# Changing a minibinder against cold shock protein CapB

The target is cold shock protein CapB.

Target sequence: MSNRQTGTVKWFNDEKGFGFITPQSGDDLFVHFKAIQSDGFKSLKEGQQVSFIATRGQKGMQAEEVQVI

Starting minibinder: GEEEELSAEERREEIRYTADIFRDIIEWARKRGESEREKTRLGKIFINAVLNEIDDKEVLREILKTAIEIAKEYGMSEELLRFLKEELREVEAQ

Backbone model:
Amino acid sequence: MSNRQTGTVKWFNDEKGFGFITPQSGDDLFVHFKAIQSDGFKSLKEGQQVSFIATRGQKGMQAEEVQVI
Amino acid sequence: GEEEELSAEERREEIRYTADIFRDIIEWARKRGESEREKTRLGKIFINAVLNEIDDKEVLREILKTAIEIAKEYGMSEELLRFLKEELREVEAQ
């Protein structure tokens, strides 16, 4: 059973800790640094490949448990 | 013991922080030369994420009011302005 998806970081603001991910399919997702799972820095860079769990929120899809791959 | 309720000052900070992110998204998209359609799309994605995460109606009302002012300042699309105003009306109707 797989509920993880993959995507590419569209843009990420390291200073304020937010950005966007472009999944392989579907619309772009907003990512706050708190959603990033990392042993170290919770940061992303444009062009990085990530995996994440896409879940349905009240106003659309969300990315959770974002991991750099 | 730890406190769990937001003070008035903490609410103002959350409003300011969230509004600053909205402004930064618009500025980033503009610097990259994104179309008006793309800027509208990214703005909506962010605002919907805010609506997913924040339950405090007073905070949401102020965020949306501020976002409308920012959108006007940057000359954003009528579609984005209408979206923001519609969300504000929904929050105020509650």

Every structure and every verdict on binding here comes from computation, not from experiment.

## W28E

W28, in the binder's first helix, rests against the target's W11. With glutamate in its place, interaction with the target is predicted to be favoured, and this design becomes the parent.

E28 still touches W11. Nearby, binder R32 gains contact with W11, binder I25 shifts from W11 to the target's F18, and binder R41 loses its salt bridge to the target's D27. Removing the bulky ring may let the helix settle better against the target's aromatic residues.

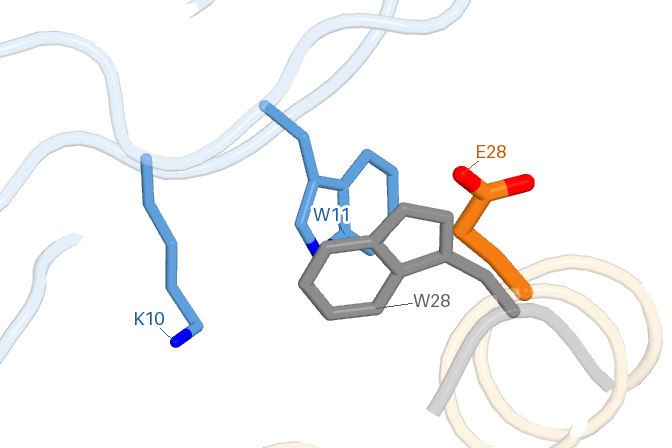
W28E beside the target's K10 and W11, with the old side chain gray, the new one orange and target residues blue. Throughout, dashed lines are the polar contacts of just the one model drawn; the text follows the consensus of the predictions, so the two can differ.

## N52Y

N52, in the binder's second helix, nestles against the target's G57, K59 and Q62, hydrogen bonding to Q62 and to the backbone of Q58, K59 and G60. With N52Y, predicted binding weakens sharply.

The tyrosine touches the target's T55, G57 and Q62 but keeps none of those hydrogen bonds. A compact amide can both donate and accept them at close range, which probably suits this loop far better than a large ring does.

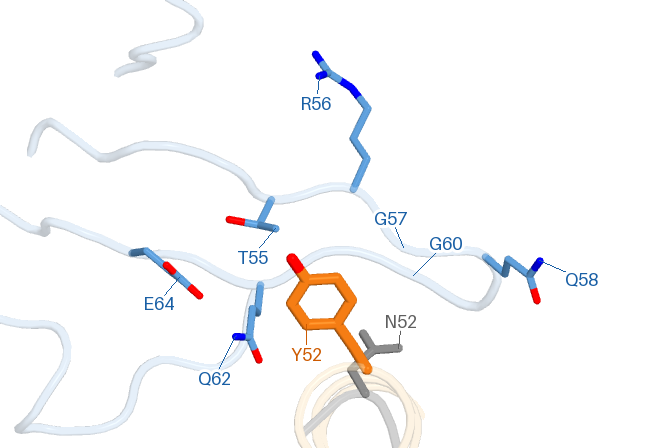
N52Y with the target's stretch from T55 to E64, including G57, Q58, G60 and Q62.

## R32K

R32, in the binder's first helix, lies against the target's W11 and forms a salt bridge with its E46. The computed outcome of R32K is essentially no change, so the parent stays.

Lysine preserves both interactions. It too is a long chain with a positive tip, so it can plausibly do the same job.

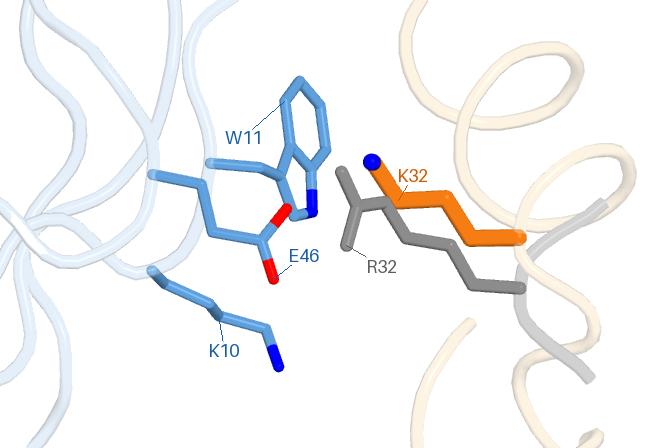
R32K with the target's K10, W11 and E46.

## L51K

L51, in the binder's second helix, sits against the target's K59. The L51K variant is expected to leave the binder less able to bind.

The new lysine finds no lasting partner, and neighbouring N52 loses its hydrogen bonds to the backbone of the target's K59 and G60. Leucine probably supports the hydrocarbon stem of K59 and so helps position the loop, whereas lysine offers it a like charge.

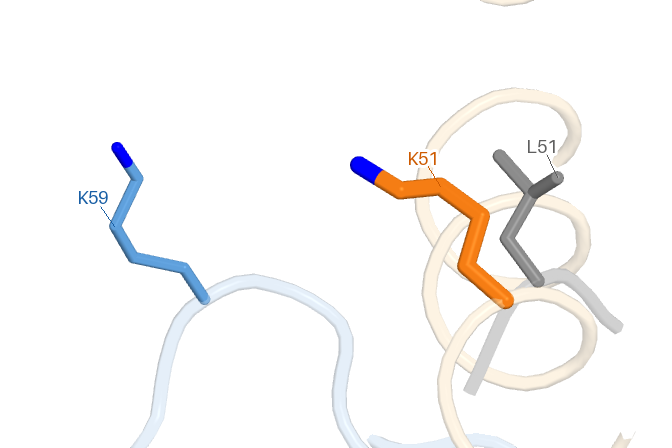
L51K next to the target's K59.

## L51P

This design puts proline in place of the same leucine that meets the target's K59. By prediction, L51P is a setback.

Proline only grazes K59. Binder I45 and A49 also lose contact with the target's F30, and binder N52 with its G57. Like lysine, proline gives up leucine's support of K59, and because it cannot donate a backbone hydrogen bond it may distort the helix as well.

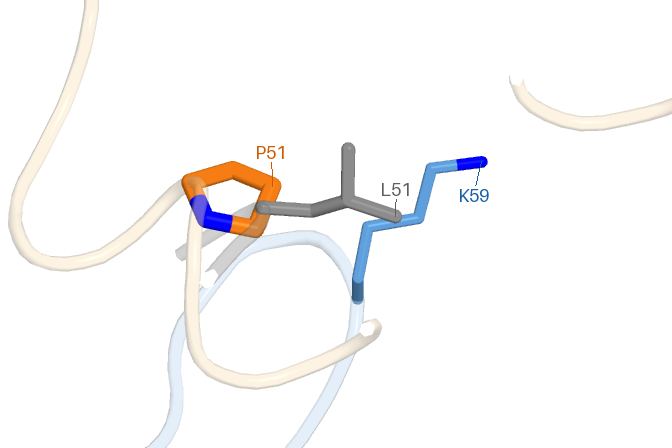
L51P next to the target's K59.

## R32L

Here leucine replaces binder R32, the partner of the target's W11 and E46. As a variant of the parent, R32L is modelled as an equally effective binder, and it is not kept.

Leucine maintains the contact with W11 but cannot form the salt bridge. Since arginine, lysine and leucine fare alike, the bridge appears dispensable. What all three share is some hydrocarbon against the tryptophan.

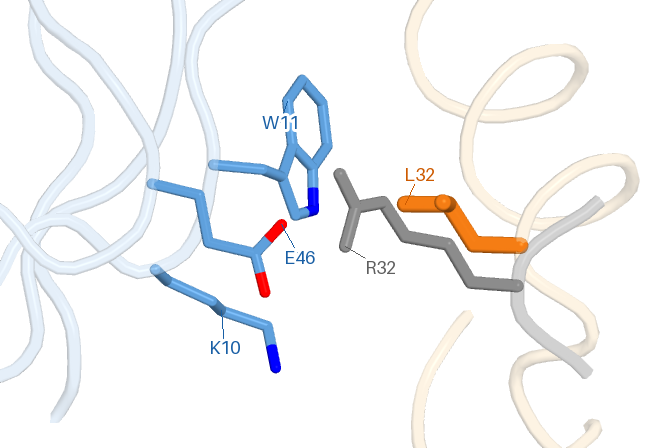
R32L with the target's K10, W11 and E46.

## L42I

L42, in the binder's second helix, touches the target's K10 and F20. Under L42I, interaction with the target is predicted to be largely unaffected, and the parent stands.

Isoleucine keeps F20 but lets go of K10, while binder I45 loses contact with the target's F30. These losses seem cheap, perhaps because a nonpolar side chain of the same size still covers F20.

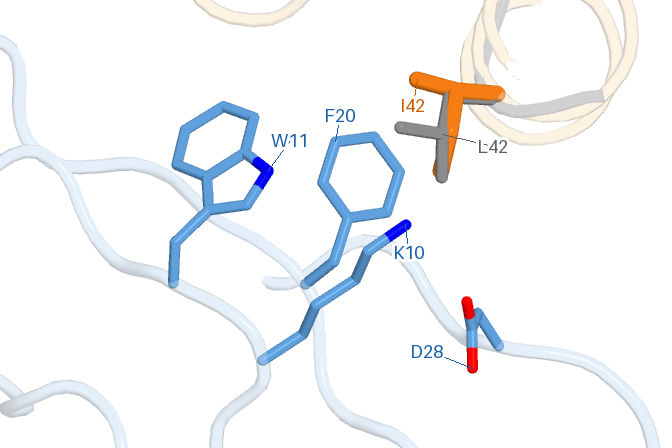
L42I among the target's K10, W11, F20 and D28.

## F46K

F46, in the binder's second helix, meets the ring of the target's F30. With F46K, computed binding holds steady, and the phenylalanine stays.

Lysine also lies against F30. Its long hydrocarbon stem can probably stand in for the ring while the charged tip reaches water, so an aromatic pair does not appear essential.

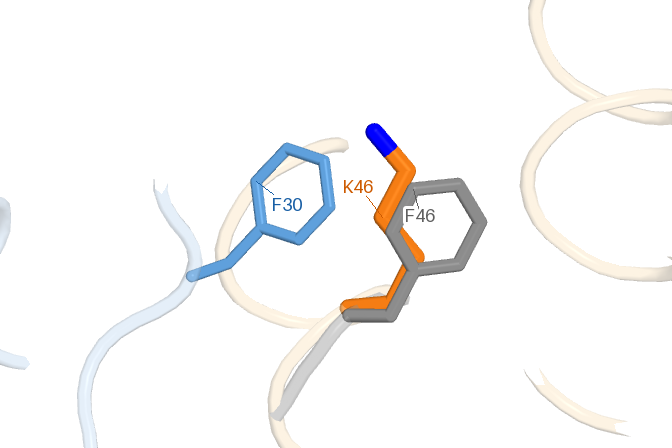
F46K against the target's F30.

## E87K

E87, in the binder's fourth helix, forms a salt bridge with the target's K59. The predicted outcome of reversing its charge with E87K is a loss.

K87 makes no persistent contact. Binder N52 also loses its contact with the target's G57 and its hydrogen bonds to the backbone of Q58 and K59. The glutamate may therefore both attract K59 and hold its loop where N52 can reach it.

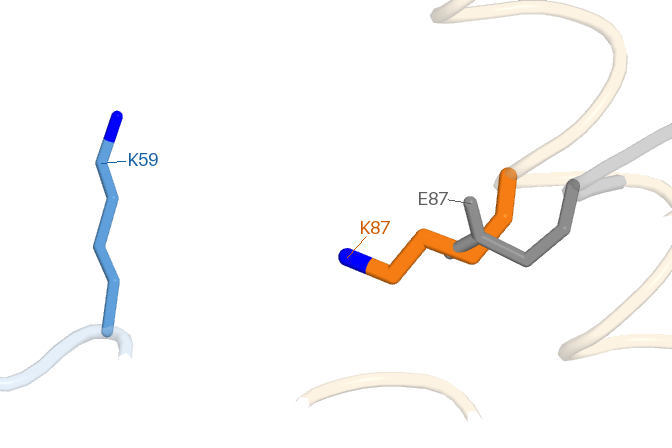
E87K near the target's K59.

## I21A

I21, in the binder's first helix, fits against the target's F18 and F30. The I21A variant is predicted to leave the binder less able to engage the target.

Alanine just brushes F18 and no longer reaches F30. A lone methyl group is probably too small to cover these rings, so some hydrophobic burial is lost.

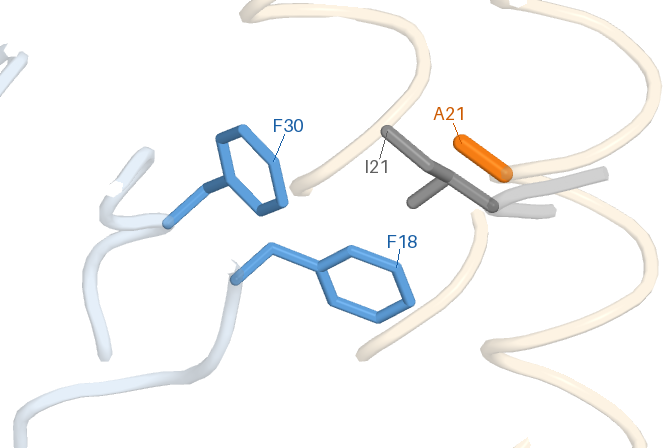
I21A with the target's F18 and F30.

## E90R

E90, in the binder's fourth helix, also forms a salt bridge with the target's K59. E90R is likely a wash in the model, and the parent is unchanged.

Arginine leaves a positive charge close to K59, with no evident penalty. The contacts alone do not explain this tolerance, though it suggests that E90 matters less than E87.

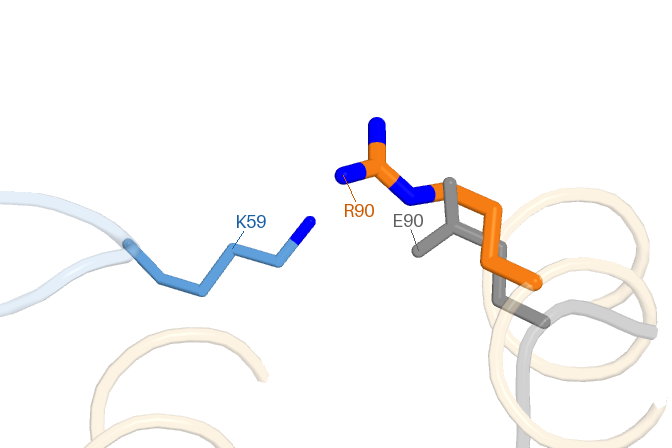
E90R near the target's K59.

## F46A

This design trims binder F46, which contacts the target's F30, down to alanine. Compared with the parent, F46A is predicted to be a much weaker binder.

Alanine falls out of contact with the target. Lysine kept the contact and was tolerated, so the position seems to need a side chain long enough to cover F30. Removing the ring may also leave a gap in the binder's own packing.

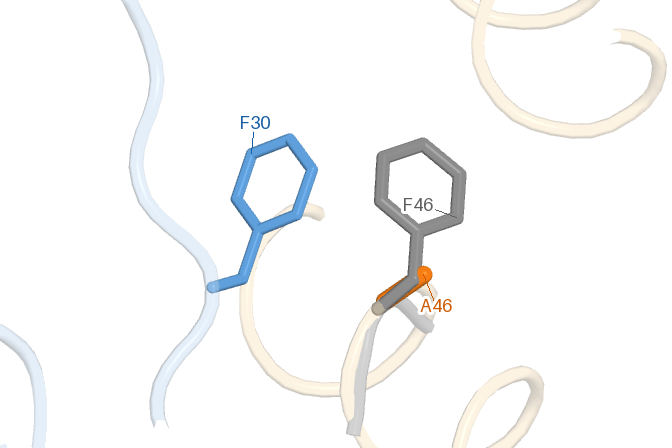
F46A opposite the target's F30.

## E87R

Arginine now replaces binder E87, the salt bridge partner of the target's K59. Under E87R, interaction with the target is expected to be strongly disfavoured.

R87 has no stable partner, and binder E53 comes against the target's Q62 as N52 slips away from it. Both positive replacements break the bridge and disturb N52, which supports a role for negative charge here. The contacts do not show why arginine costs more than lysine.

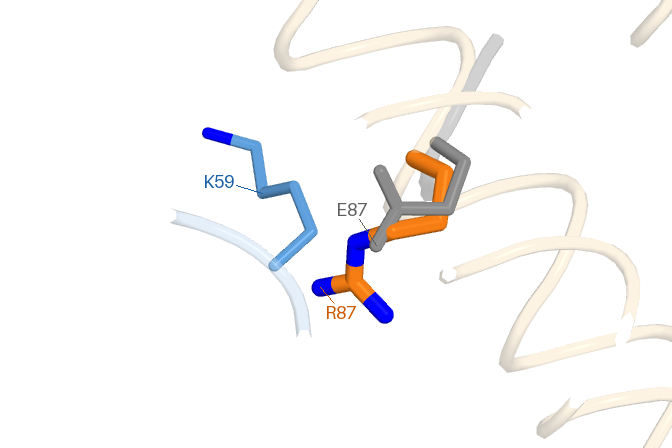
E87R near the target's K59.

## N48V

N48, in the binder's second helix, lies alongside the target's K59. With N48V, modelled binding weakens.

Valine touches both K59 and G60 of the target, so lost contact is not the explanation. Possibly a nonpolar group sits poorly beside the loop's polar backbone, or valine's branching close to its own backbone is unfavourable in the helix.

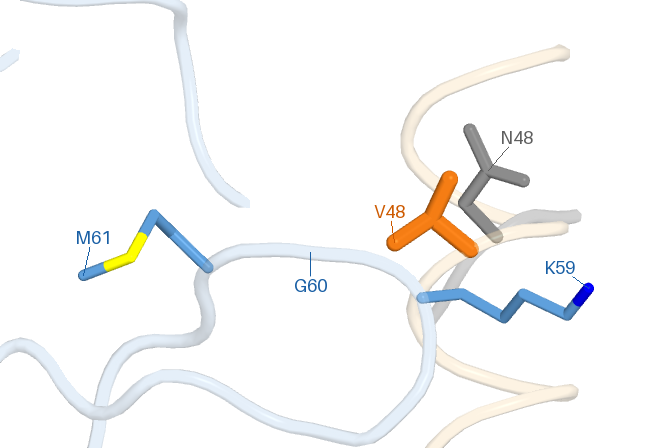
N48V with the target's K59, G60 and M61.

## Y17E

Y17, in the binder's first helix, hydrogen bonds to the target's H32. The predicted outcome of Y17E is no real change, and tyrosine is retained.

Glutamate makes no consistent contact with the target. The lost hydrogen bond evidently contributes little, perhaps because water can satisfy the histidine about as well.

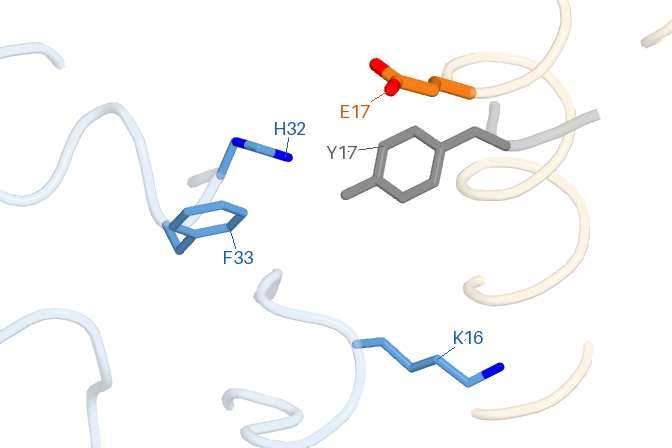
Y17E with the target's K16, H32 and F33.

## A49Y

A49, in the binder's second helix, touches the target's F30. The A49Y variant is predicted to leave the binder better able to bind. It becomes the parent, carrying W28E with it.

Tyrosine has the same partner, F30. Its ring probably covers more of the phenylalanine than a methyl group can, in keeping with the cost of shrinking binder I21 or F46 on the same patch.

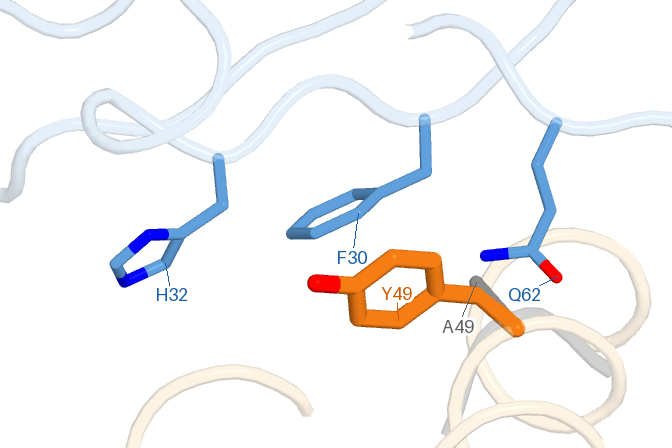
A49Y with the target's F30, H32 and Q62.

## D55Y

D55 sits in a binder loop and has no sustained contact with the target. D55Y is likely a wash according to the prediction, and it is not adopted.

The tyrosine does not engage the target either. An added ring presumably offers little when there is no target surface within reach.

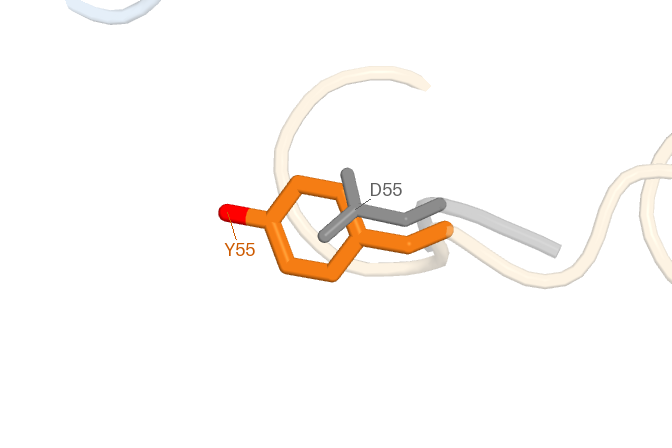
D55Y, with no target residue close enough to be drawn.

## F46L

Leucine replaces binder F46, which contacts the target's F30 and now has Y49 nearby. As a variant of this parent, F46L is computed to be a weaker binder.

Leucine still touches F30, so contact alone does not explain the loss. Reach may matter more than hydrophobicity, since long lysine was tolerated while shorter leucine and alanine were not. That comparison is tentative, because lysine and alanine were tried without Y49.

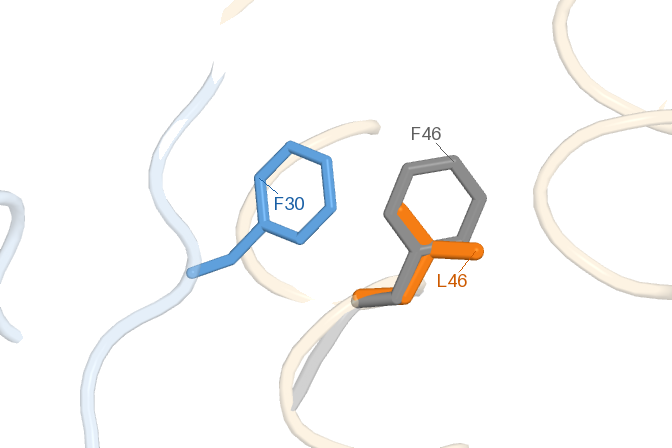
F46L against the target's F30.

## W28E+A49Y

The best design overall is W28E+A49Y. It is predicted to bind far better than the starting minibinder, and its modelled interface is a confident one. In this complex, binder E28 also hydrogen bonds to the target's N13.

Final sequence: GEEEELSAEERREEIRYTADIFRDIIEEARKRGESEREKTRLGKIFINYVLNEIDDKEVLREILKTAIEIAKEYGMSEELLRFLKEELREVEAQ

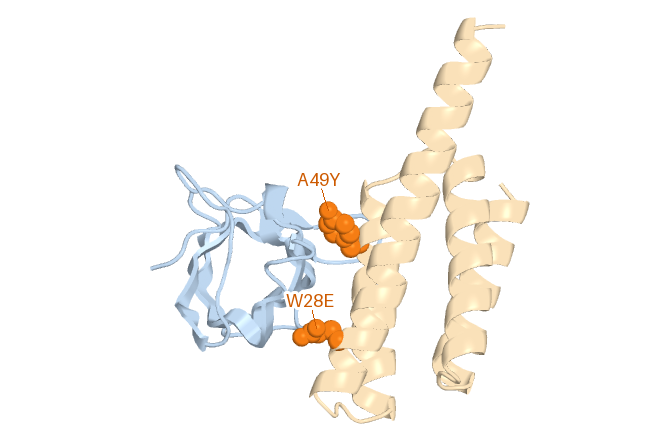
The whole final complex, with the target pale blue, the binder pale orange and the side chains that differ from the start as orange spheres.

## What CapB wants from a binder

The predictions favor generous cover for the target's aromatic face, made of W11, F18, F20 and F30. Around F30, that means isoleucine over alanine at binder position 21, tyrosine over alanine at 49, and a long side chain such as phenylalanine at 46, where alanine and leucine are best avoided. Binder I25 and I45 also lie on this face, though neither was varied. Bulk does not help everywhere: beside W11, glutamate is preferred to tryptophan at position 28.

The target's loop from G57 to G60 calls for more specific chemistry. The predictions favor asparagine at binder position 52 to hydrogen bond with its backbone, asparagine over valine at 48, leucine at 51 against the stem of K59, and glutamate at 87 to meet its charge. They argue against tyrosine at 52, lysine or proline at 51, and a positive charge at 87.

Binder positions 17, 32, 42, 55 and 90 tolerate the changes tried, even where a salt bridge or hydrogen bond disappears. The predicted interface depends chiefly on covering the aromatic face and holding the K59 loop.